Scientist: The target is a GIY-YIG nuclease family protein from Bacillota. Its sequence, possibly a single domain, is: MDDYEFKGVKLTPKVFEKLLIQLFDGKQFERKDAIDKIRKYHVENGGIVEENRDLVSVFKKASQNLKSSNSGLTNKSYGDWELHYQVKELQGVVEHVEDKTIDYAVDEIFGSGDNSVYLYYYDIYKRLAEEHGETTWPCKIGRTDRDPIQRVIGQAGTCYPELPHVALIIHCDDSSLLENAVHNVLKAQNKWMSSAPGTEWFVTSPDKVKKIYFMIQEEK

The starting binder, a 67-residue minibinder, is: QKSDKQAEKIFNLAKSLEKVFIRRIKKAFRKSIKSGKVSEKAVKKLAKKMGKAKKKVKKLVARLLEL

A model of the two together, with the target as the first chain:
């Protein structure tokens, strides 16, 4: 009746999640086979798969979302999966989870590699700073060798009445090295919030951190 | 003292940037010897890049602190 729902759409974790349900509900499968079949199906129906897209990472994000929503995905053993999708519960949960999951509102994503440095803040602090004519506000700058969105969600937990605003995800080969460099720039600029919990809060902005990153990347 | 604390922050920044440059130099060198031979040209290029790293760190520190 209508064209393929994801015609002209990139194979994001959100799209992969829906195709996994559509094609593999009630089936046992290996990760490699699921990736291959979903990639083929998506492209054959007019979807887009970027040439350099890391589909293992896409699978990991999609499977974690399904596991987190209790949608019937089980890891039976290394690389072996089984899906018993719970249609009523998952449809309702997927709609709410889609508001906060795979296409989580990330302002900018750049770089390449399997590590990440991320920057997030809470909107209330940005709004307060803007009301006082400031262009910087408390930002958390961290790193992970896993999915950065899951890292941010895990850090936030349920203690706050809003989700963090993720402004930057910077993919890199060594997030410890890049994070340390960014942190030390901001410390030398006297922007570290030493009274905040942990060691990763700075009075800065996404634009300033982005400029720091590109200056580090471009110096020859 | 305030000057001592700032000097330590600048030292830590310079060390962090040096590590970034050294990592890039190591990666480029590994690529240049993938064929299994270490040429004299590859070693000379490595030595030149290592010798320049200190000057690059100084320049970048200055630019970042003006930001």
């Amino acid at each position: 009746m209508d064209d393929y729902e994801f015609k002209g759409v990139k194979l994001t974790p959100k799209v992969f999640e829906k195709l996994l349900i559509q094609l593999f509900d009630g089936k046992q499968f290996e990760r490699k086979d699921a990736i291959d079949k979903i990639r083929k199906y998506h492209v054959e129906n007019g979807g887009i798969v970027e040439e350099n897209r890391d589909l293992v990472s896409v699978f990991k994000k999609a499977s974690q979302n399904l596991k987190s929503s209790n949608s019937g995905l089980t890891n039976k053993s290394y690389g072996d999966w089984e899906l018993h999708y719970q249609v009523k519960e998952l449809q309702g949960v997927v709609e709410h989870v889609e508001d906060k999951t795979i296409d989580y509102a990330v302002d900018e994503i750049f770089g390449s590699g399997d590590n990440s440095v991320y920057l997030y803040y809470y909107d209330i602090y940005k709004r307060l700073a803007e009301e006082h004519g400031e262009t910087t506000w408390p930002c958390k700058i961290g790193r992970t060798d896993r999915d950065p969105i899951q890292r941010v969600i895990g850090q936030a937990g349920t203690c706050y009445p809003e989700l963090p605003h993720v402004a930057l995800i910077i993919h890199c080969d060594d997030s410890s090295l890049l994070e340390n460099a960014v942190h030390n720039v901001l410390k030398a600029q006297n922007k570290w919030m030493s009274s905040a919990p942990g060691t990763e809060w700075f009075v800065t902005s996404p634009d300033k951190v982005k400029k720091i990153y590109f200056m580090i990347q471009e110096e020859k | 003292q305030k000057s001592d604390k700032q000097a330590e922050k600048i030292f830590n920044l310079a060390k962090s940037l040096e590590k970034v440059f050294i990592r890039r130099i190591k990666k480029a060198f590994r690529k240049s010897i993938k064929s299994g031979k270490v040429s004299e040209k590859a070693v000379k290029k490595l030595a030149k890049k290592m010798g320049k790293a200190k000057k690059k760190v100084k320049k970048l520190v200055a630019r970042l602190l003006e930001l």

Where does it sit?

Colleague: Its two helices lie against a mostly helical site near the target's C-terminus. There the target offers nonpolar Leu177, Val185, Ile212, Met215 and Ile216, along with charged loop residues such as Asp173, Asp174 and Glu219. All structures and outcomes here are computed predictions, not assay measurements.

Scientist: What happens with S16A, K34E and L64F in the binder?

Colleague: That mutant ranks higher and becomes the incumbent, the design to beat. On helix 2, Phe64 keeps leucine's contacts with target Val185, Ile212, Met215 and Gln189, and also reaches Ile216. On helix 1, Ala16 trades serine's hydrogen bond to target Asn184 for packing against it and Asn180. Glu34 lies outside the interface. Fuller nonpolar packing may help, though no edit is isolated.

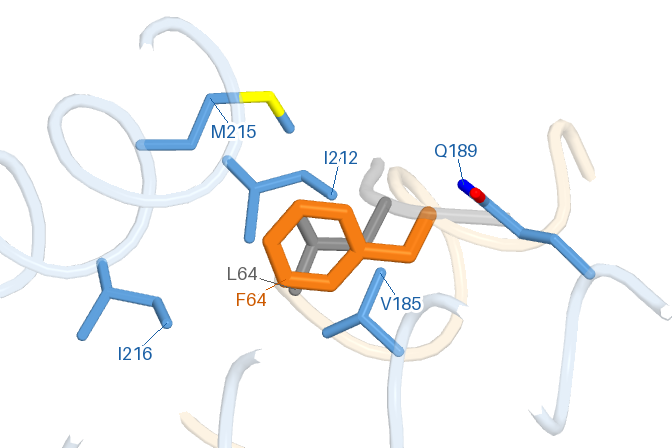
L64F beside target Val185, Ile212, Met215 and Ile216, with the old side chain gray, the new one orange and target residues blue. These views use one predicted model apiece and draw its polar contacts as dashes; some don't hold up in repeat predictions, and the text doesn't count them.

Scientist: How about N12T, A16G and K19A?

Colleague: They are strongly disfavored by the calculation, with no reliable placement of the binder. In the incumbent, Asn12 and Lys19 only graze target Asn184 and Leu177. Glycine removes Ala16's packing methyl group and may loosen helix 1.

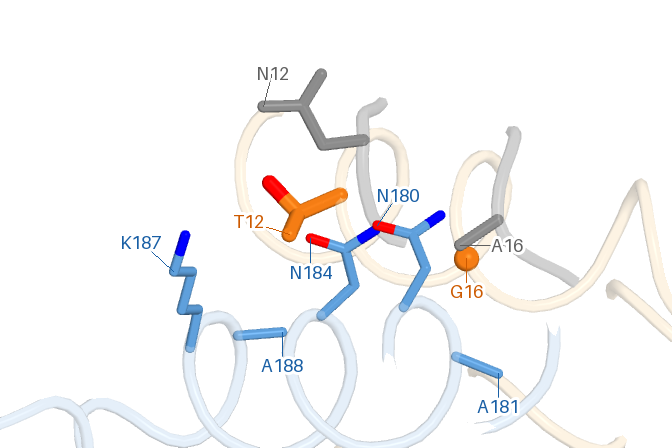
A16G and N12T near target Asn180, Ala181 and Asn184.

Scientist: And A16D with F64G?

Colleague: This mutant ranks far lower, and its docking is uncertain. Glycine strips away the ring covering the target's nonpolar patch, while aspartate puts a charge where Ala16 meets target Asn180 and Asn184. Either could be responsible.

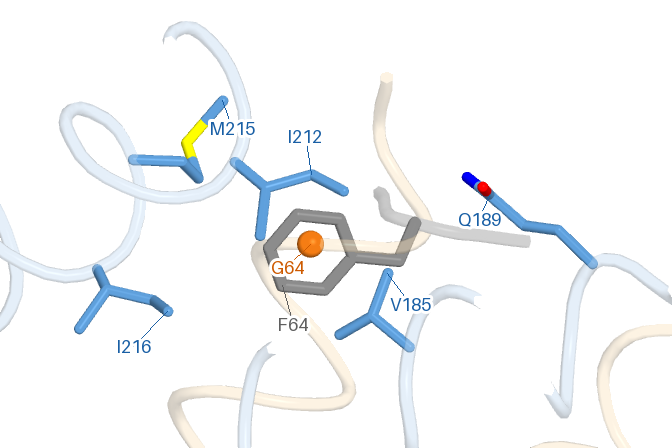
F64G beside target Val185, Ile212, Met215 and Ile216.

Scientist: What do F21M, R23V and F64M do?

Colleague: The ranking is about level, so the incumbent stays. Met64 retains most of the ring's partners, though not target Ile212, suggesting that a flexible nonpolar chain can serve. Val23 loses arginine's salt bridge to target Asp174 but still touches Leu177. Met21 gives up phenylalanine's contact with target Glu219 and just brushes Ile216.

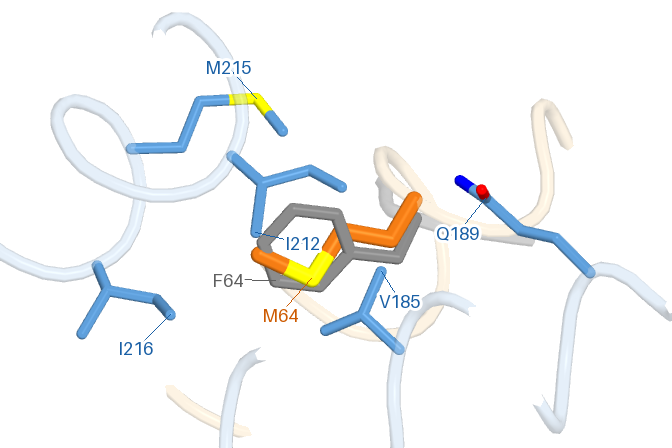
F64M beside target Val185, Ile212, Met215 and Ile216.

Scientist: What about L13A, F21L and K59R?

Colleague: The calculation has no real preference, and nothing carries forward. Leu13 on helix 1 touches target Asn184, Val185 and Ala188. Alanine keeps only Asn184, but binder Leu17 now reaches Val185, perhaps compensating. Leu21 loses the contact with target Glu219, and Arg59 swaps a salt bridge to that glutamate for a hydrogen bond to target Lys220's backbone.

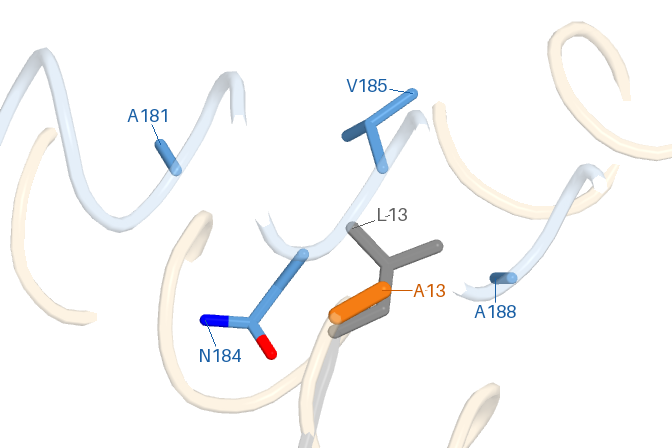
L13A near target Asn184, Val185 and Ala188.

Scientist: Suppose the edits are A16S, R24M and F64L.

Colleague: That is expected to be a weaker binder, so it is dropped. Ser16 regains its hydrogen bond to target Asn184, while Leu64 no longer reaches Ile216. Met24 rests against target Lys220 and cannot make arginine's hydrogen bond to Gln217. This fits the earlier gain coming from position 16 or 64, but R24M clouds the comparison.

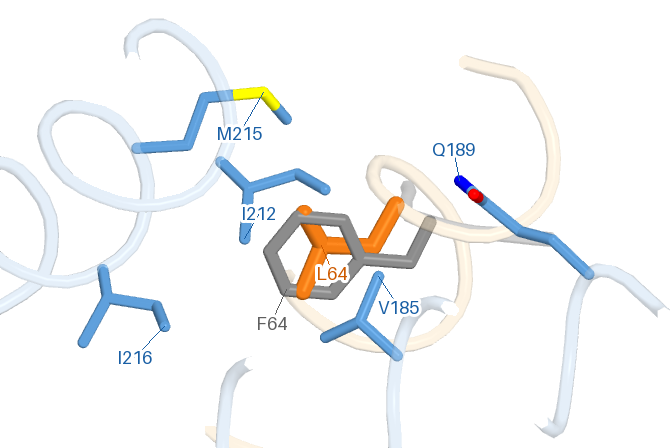
F64L beside target Val185, Ile212, Met215 and Ile216.

Scientist: How do F11K, R23F and V57A fare?

Colleague: They are favored by the calculation, giving a new incumbent. Phe23 on helix 1 gives up the salt bridge to target Asp174 and lies against Asp173, Asp174 and Leu177. A broad ring may cover that surface better than arginine. Positions 11 and 57 have no lasting target contact before or after, but could contribute through the binder's fold.

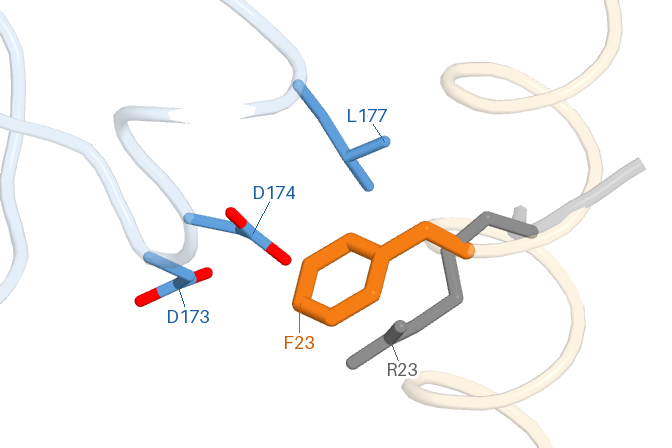
R23F beside target Asp173, Asp174 and Leu177.

Scientist: Then L13K with F23H?

Colleague: The pair is predicted to destabilize the complex severely, leaving no dependable arrangement. Lysine brings a charge to Leu13's place against target Val185, where shedding water would probably be costly. Histidine also makes the ring beside target Leu177 more polar, although polar arginine is tolerated there.

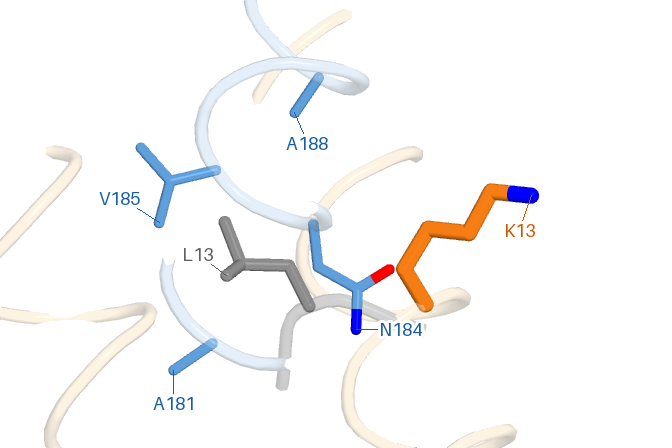
L13K near target Asn184, Val185 and Ala188.

Scientist: What comes of K9E, L13E and L17M?

Colleague: The mutant ranks much lower and has no trustworthy pose. Glu9 reverses the charge of a lysine that hydrogen-bonds to target Asn190, and Met17 alters the side chain meeting target Ile216. Glu13 would put a negative charge by target Val185, so that spot may dislike either sign.

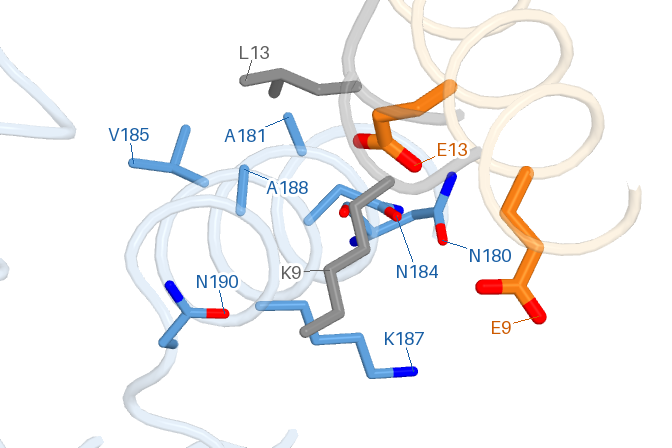
L13E and K9E, overlaid on the incumbent's pose, near target Asn184, Val185, Ala188 and Asn190.

Scientist: And K58E, L65A and L67M?

Colleague: Predicted binding is essentially unchanged, and the incumbent stands. Ala65 loses leucine's contact with target Ala188, and Phe64's backbone hydrogen bond to target Gln189 disappears. Met67, at the binder's tail, adds target Ile212 to Lys211 and Met215. Position 58 stays off the interface. Gains and losses may cancel.

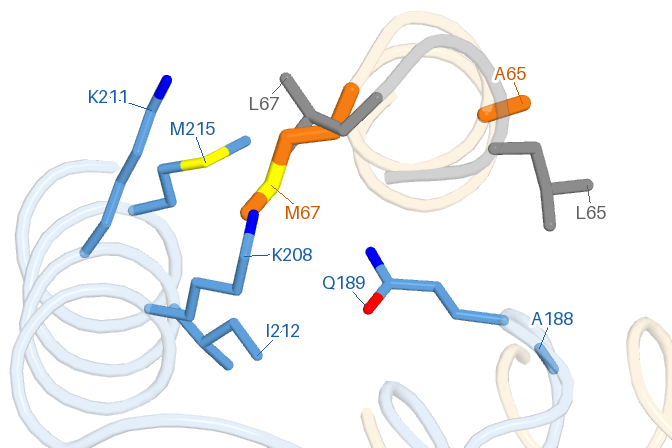
L67M and L65A near target Ala188, Lys211, Ile212 and Met215.

Scientist: What of L13W, A16Y and F23K?

Colleague: The calculation heavily disfavors them and cannot place the binder with confidence. Leu13 and Ala16 both sit against target Asn184, so large rings there may push the helices apart. Lys23 also removes the aromatic face lying on target Leu177.

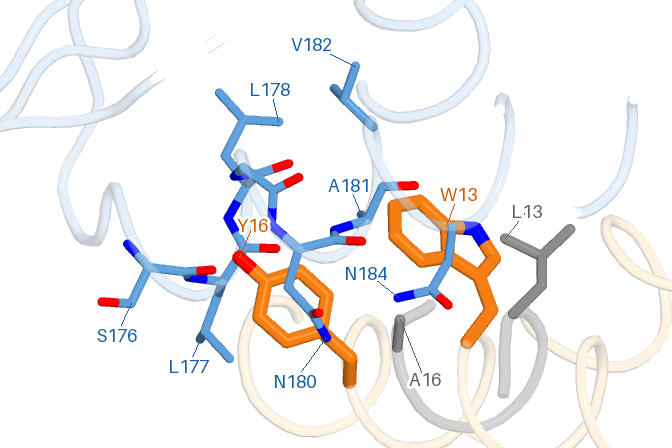
L13W and A16Y, overlaid on the incumbent's pose, near target Asn180, Ala181 and Asn184.

Scientist: How does the mutant with K9Y, L13H and F64H compare?

Colleague: It is expected to be a far weaker binder, with its position unresolved. Histidines replace both nonpolar residues that meet target Val185, possibly burying polar nitrogens without partners. Tyr9 also displaces the lysine bonded to target Asn190.

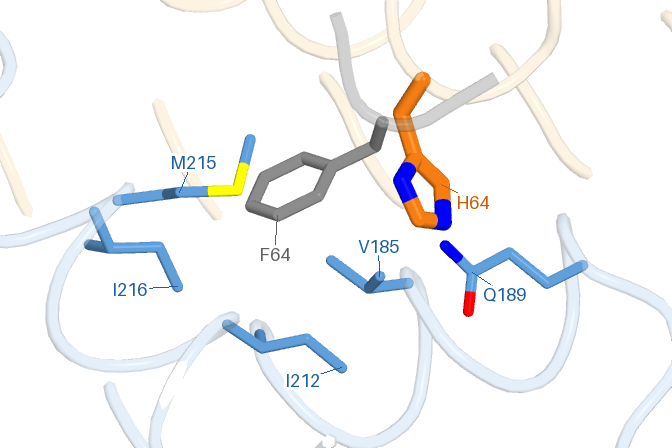
F64H, overlaid on the incumbent's pose, beside target Val185, Ile212, Met215 and Ile216.

Scientist: What happens with K56L, R63F and F64Y?

Colleague: They are predicted to destabilize the complex greatly, and no credible pose emerges. Phe63 cannot form arginine's salt bridge to target Glu219, and Leu56 cannot make lysine's hydrogen bond to target Lys220's backbone. Tyr64 adds a hydroxyl at the nonpolar patch. Each change could contribute.

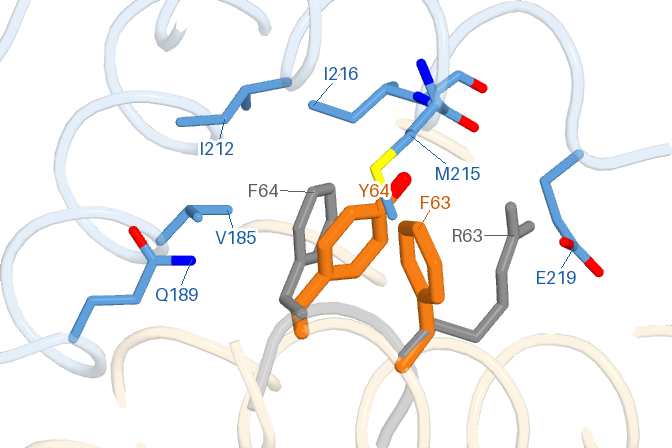
F64Y and R63F, overlaid on the incumbent's pose, near target Val185, Met215, Ile216 and Glu219.

Scientist: And L13N, K56D and L67Q?

Colleague: This mutant ranks far below the incumbent, with no convincing placement. Asn13 and Gln67 put polar amides where leucines meet target Val185 and Met215. Asp56 replaces the lysine bonded to target Lys220 and may be repelled by neighboring Glu219.

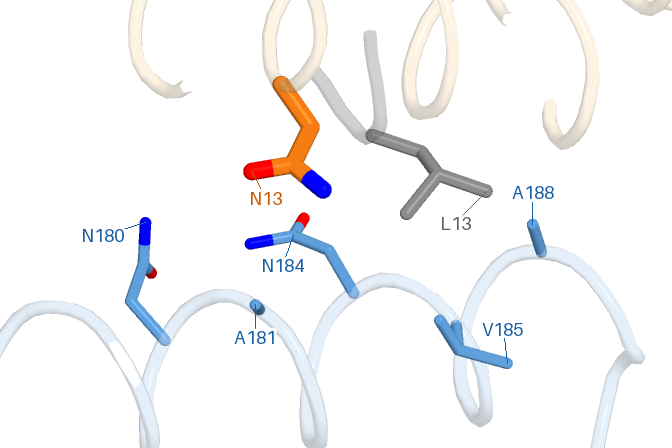
L13N, overlaid on the incumbent's pose, near target Asn184, Val185 and Ala188.

Scientist: What about L46F with L67M?

Colleague: The pair is expected to make a stronger binder and takes over as incumbent. Met67 keeps target Lys211 and exchanges Met215 for Ile212. Position 46, on helix 2, has no persistent target contact with either side chain. L67M also appears in a mutant that ranks level, so the contacts do not settle the cause.

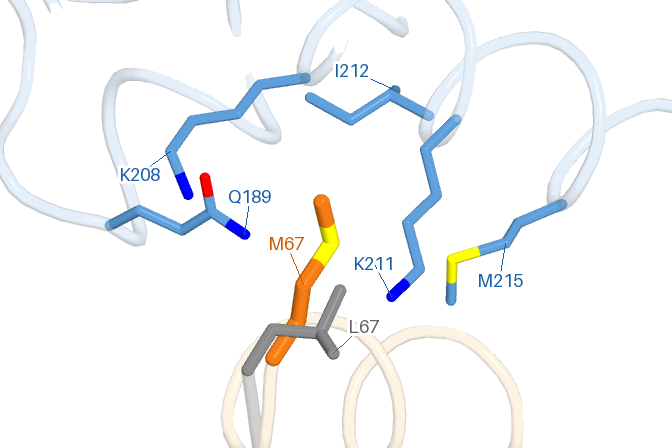
L67M near target Lys211, Ile212 and Met215.

Scientist: Which design is best overall?

Colleague: That one, which ranks far higher than the start and has a confidently predicted interface. It carries F11K, S16A, R23F, K34E, L46F, V57A, L64F and L67M: QKSDKQAEKIKNLAKALEKVFIFRIKKAFRKSIESGKVSEKAVKKFAKKMGKAKKKAKKLVARFLEM

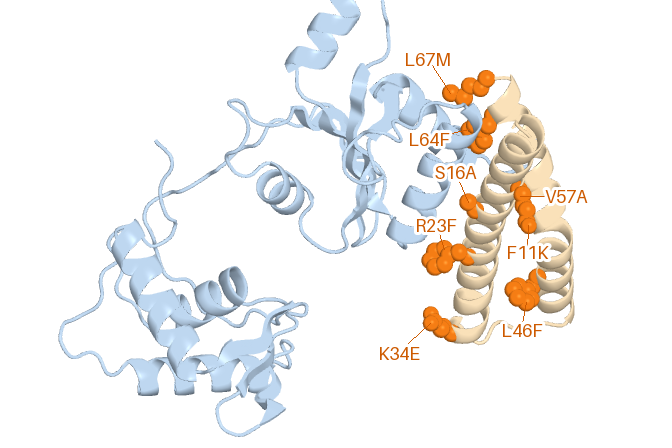
The final complex, with the target pale blue, the binder pale orange and side chains that differ from the start as orange spheres.

Scientist: So what does this target want from a binder?

Colleague: The predictions favor nonpolar cover for target Val185, Ile212, Met215 and Ile216, supplied by binder Leu13, Leu17, Leu60 and Phe64, with Met67 alongside. Methionine appears tolerable at position 64, as does alanine at 13. They also favor a small side chain at 16, against target Asn180 and Asn184, and phenylalanine at 23, over Leu177. At the edges, the best design keeps binder Lys9 hydrogen-bonded to target Asn190, Arg24 bonded to Ile216's backbone and Lys27 paired with Asp173.

The calculation disfavors mutants with polar, charged or very bulky residues at 13, with glycine, aspartate or tyrosine at 16, or with glycine or a polar ring at 64. Those edits always come with others, so the preferences are inferred from recurring patterns.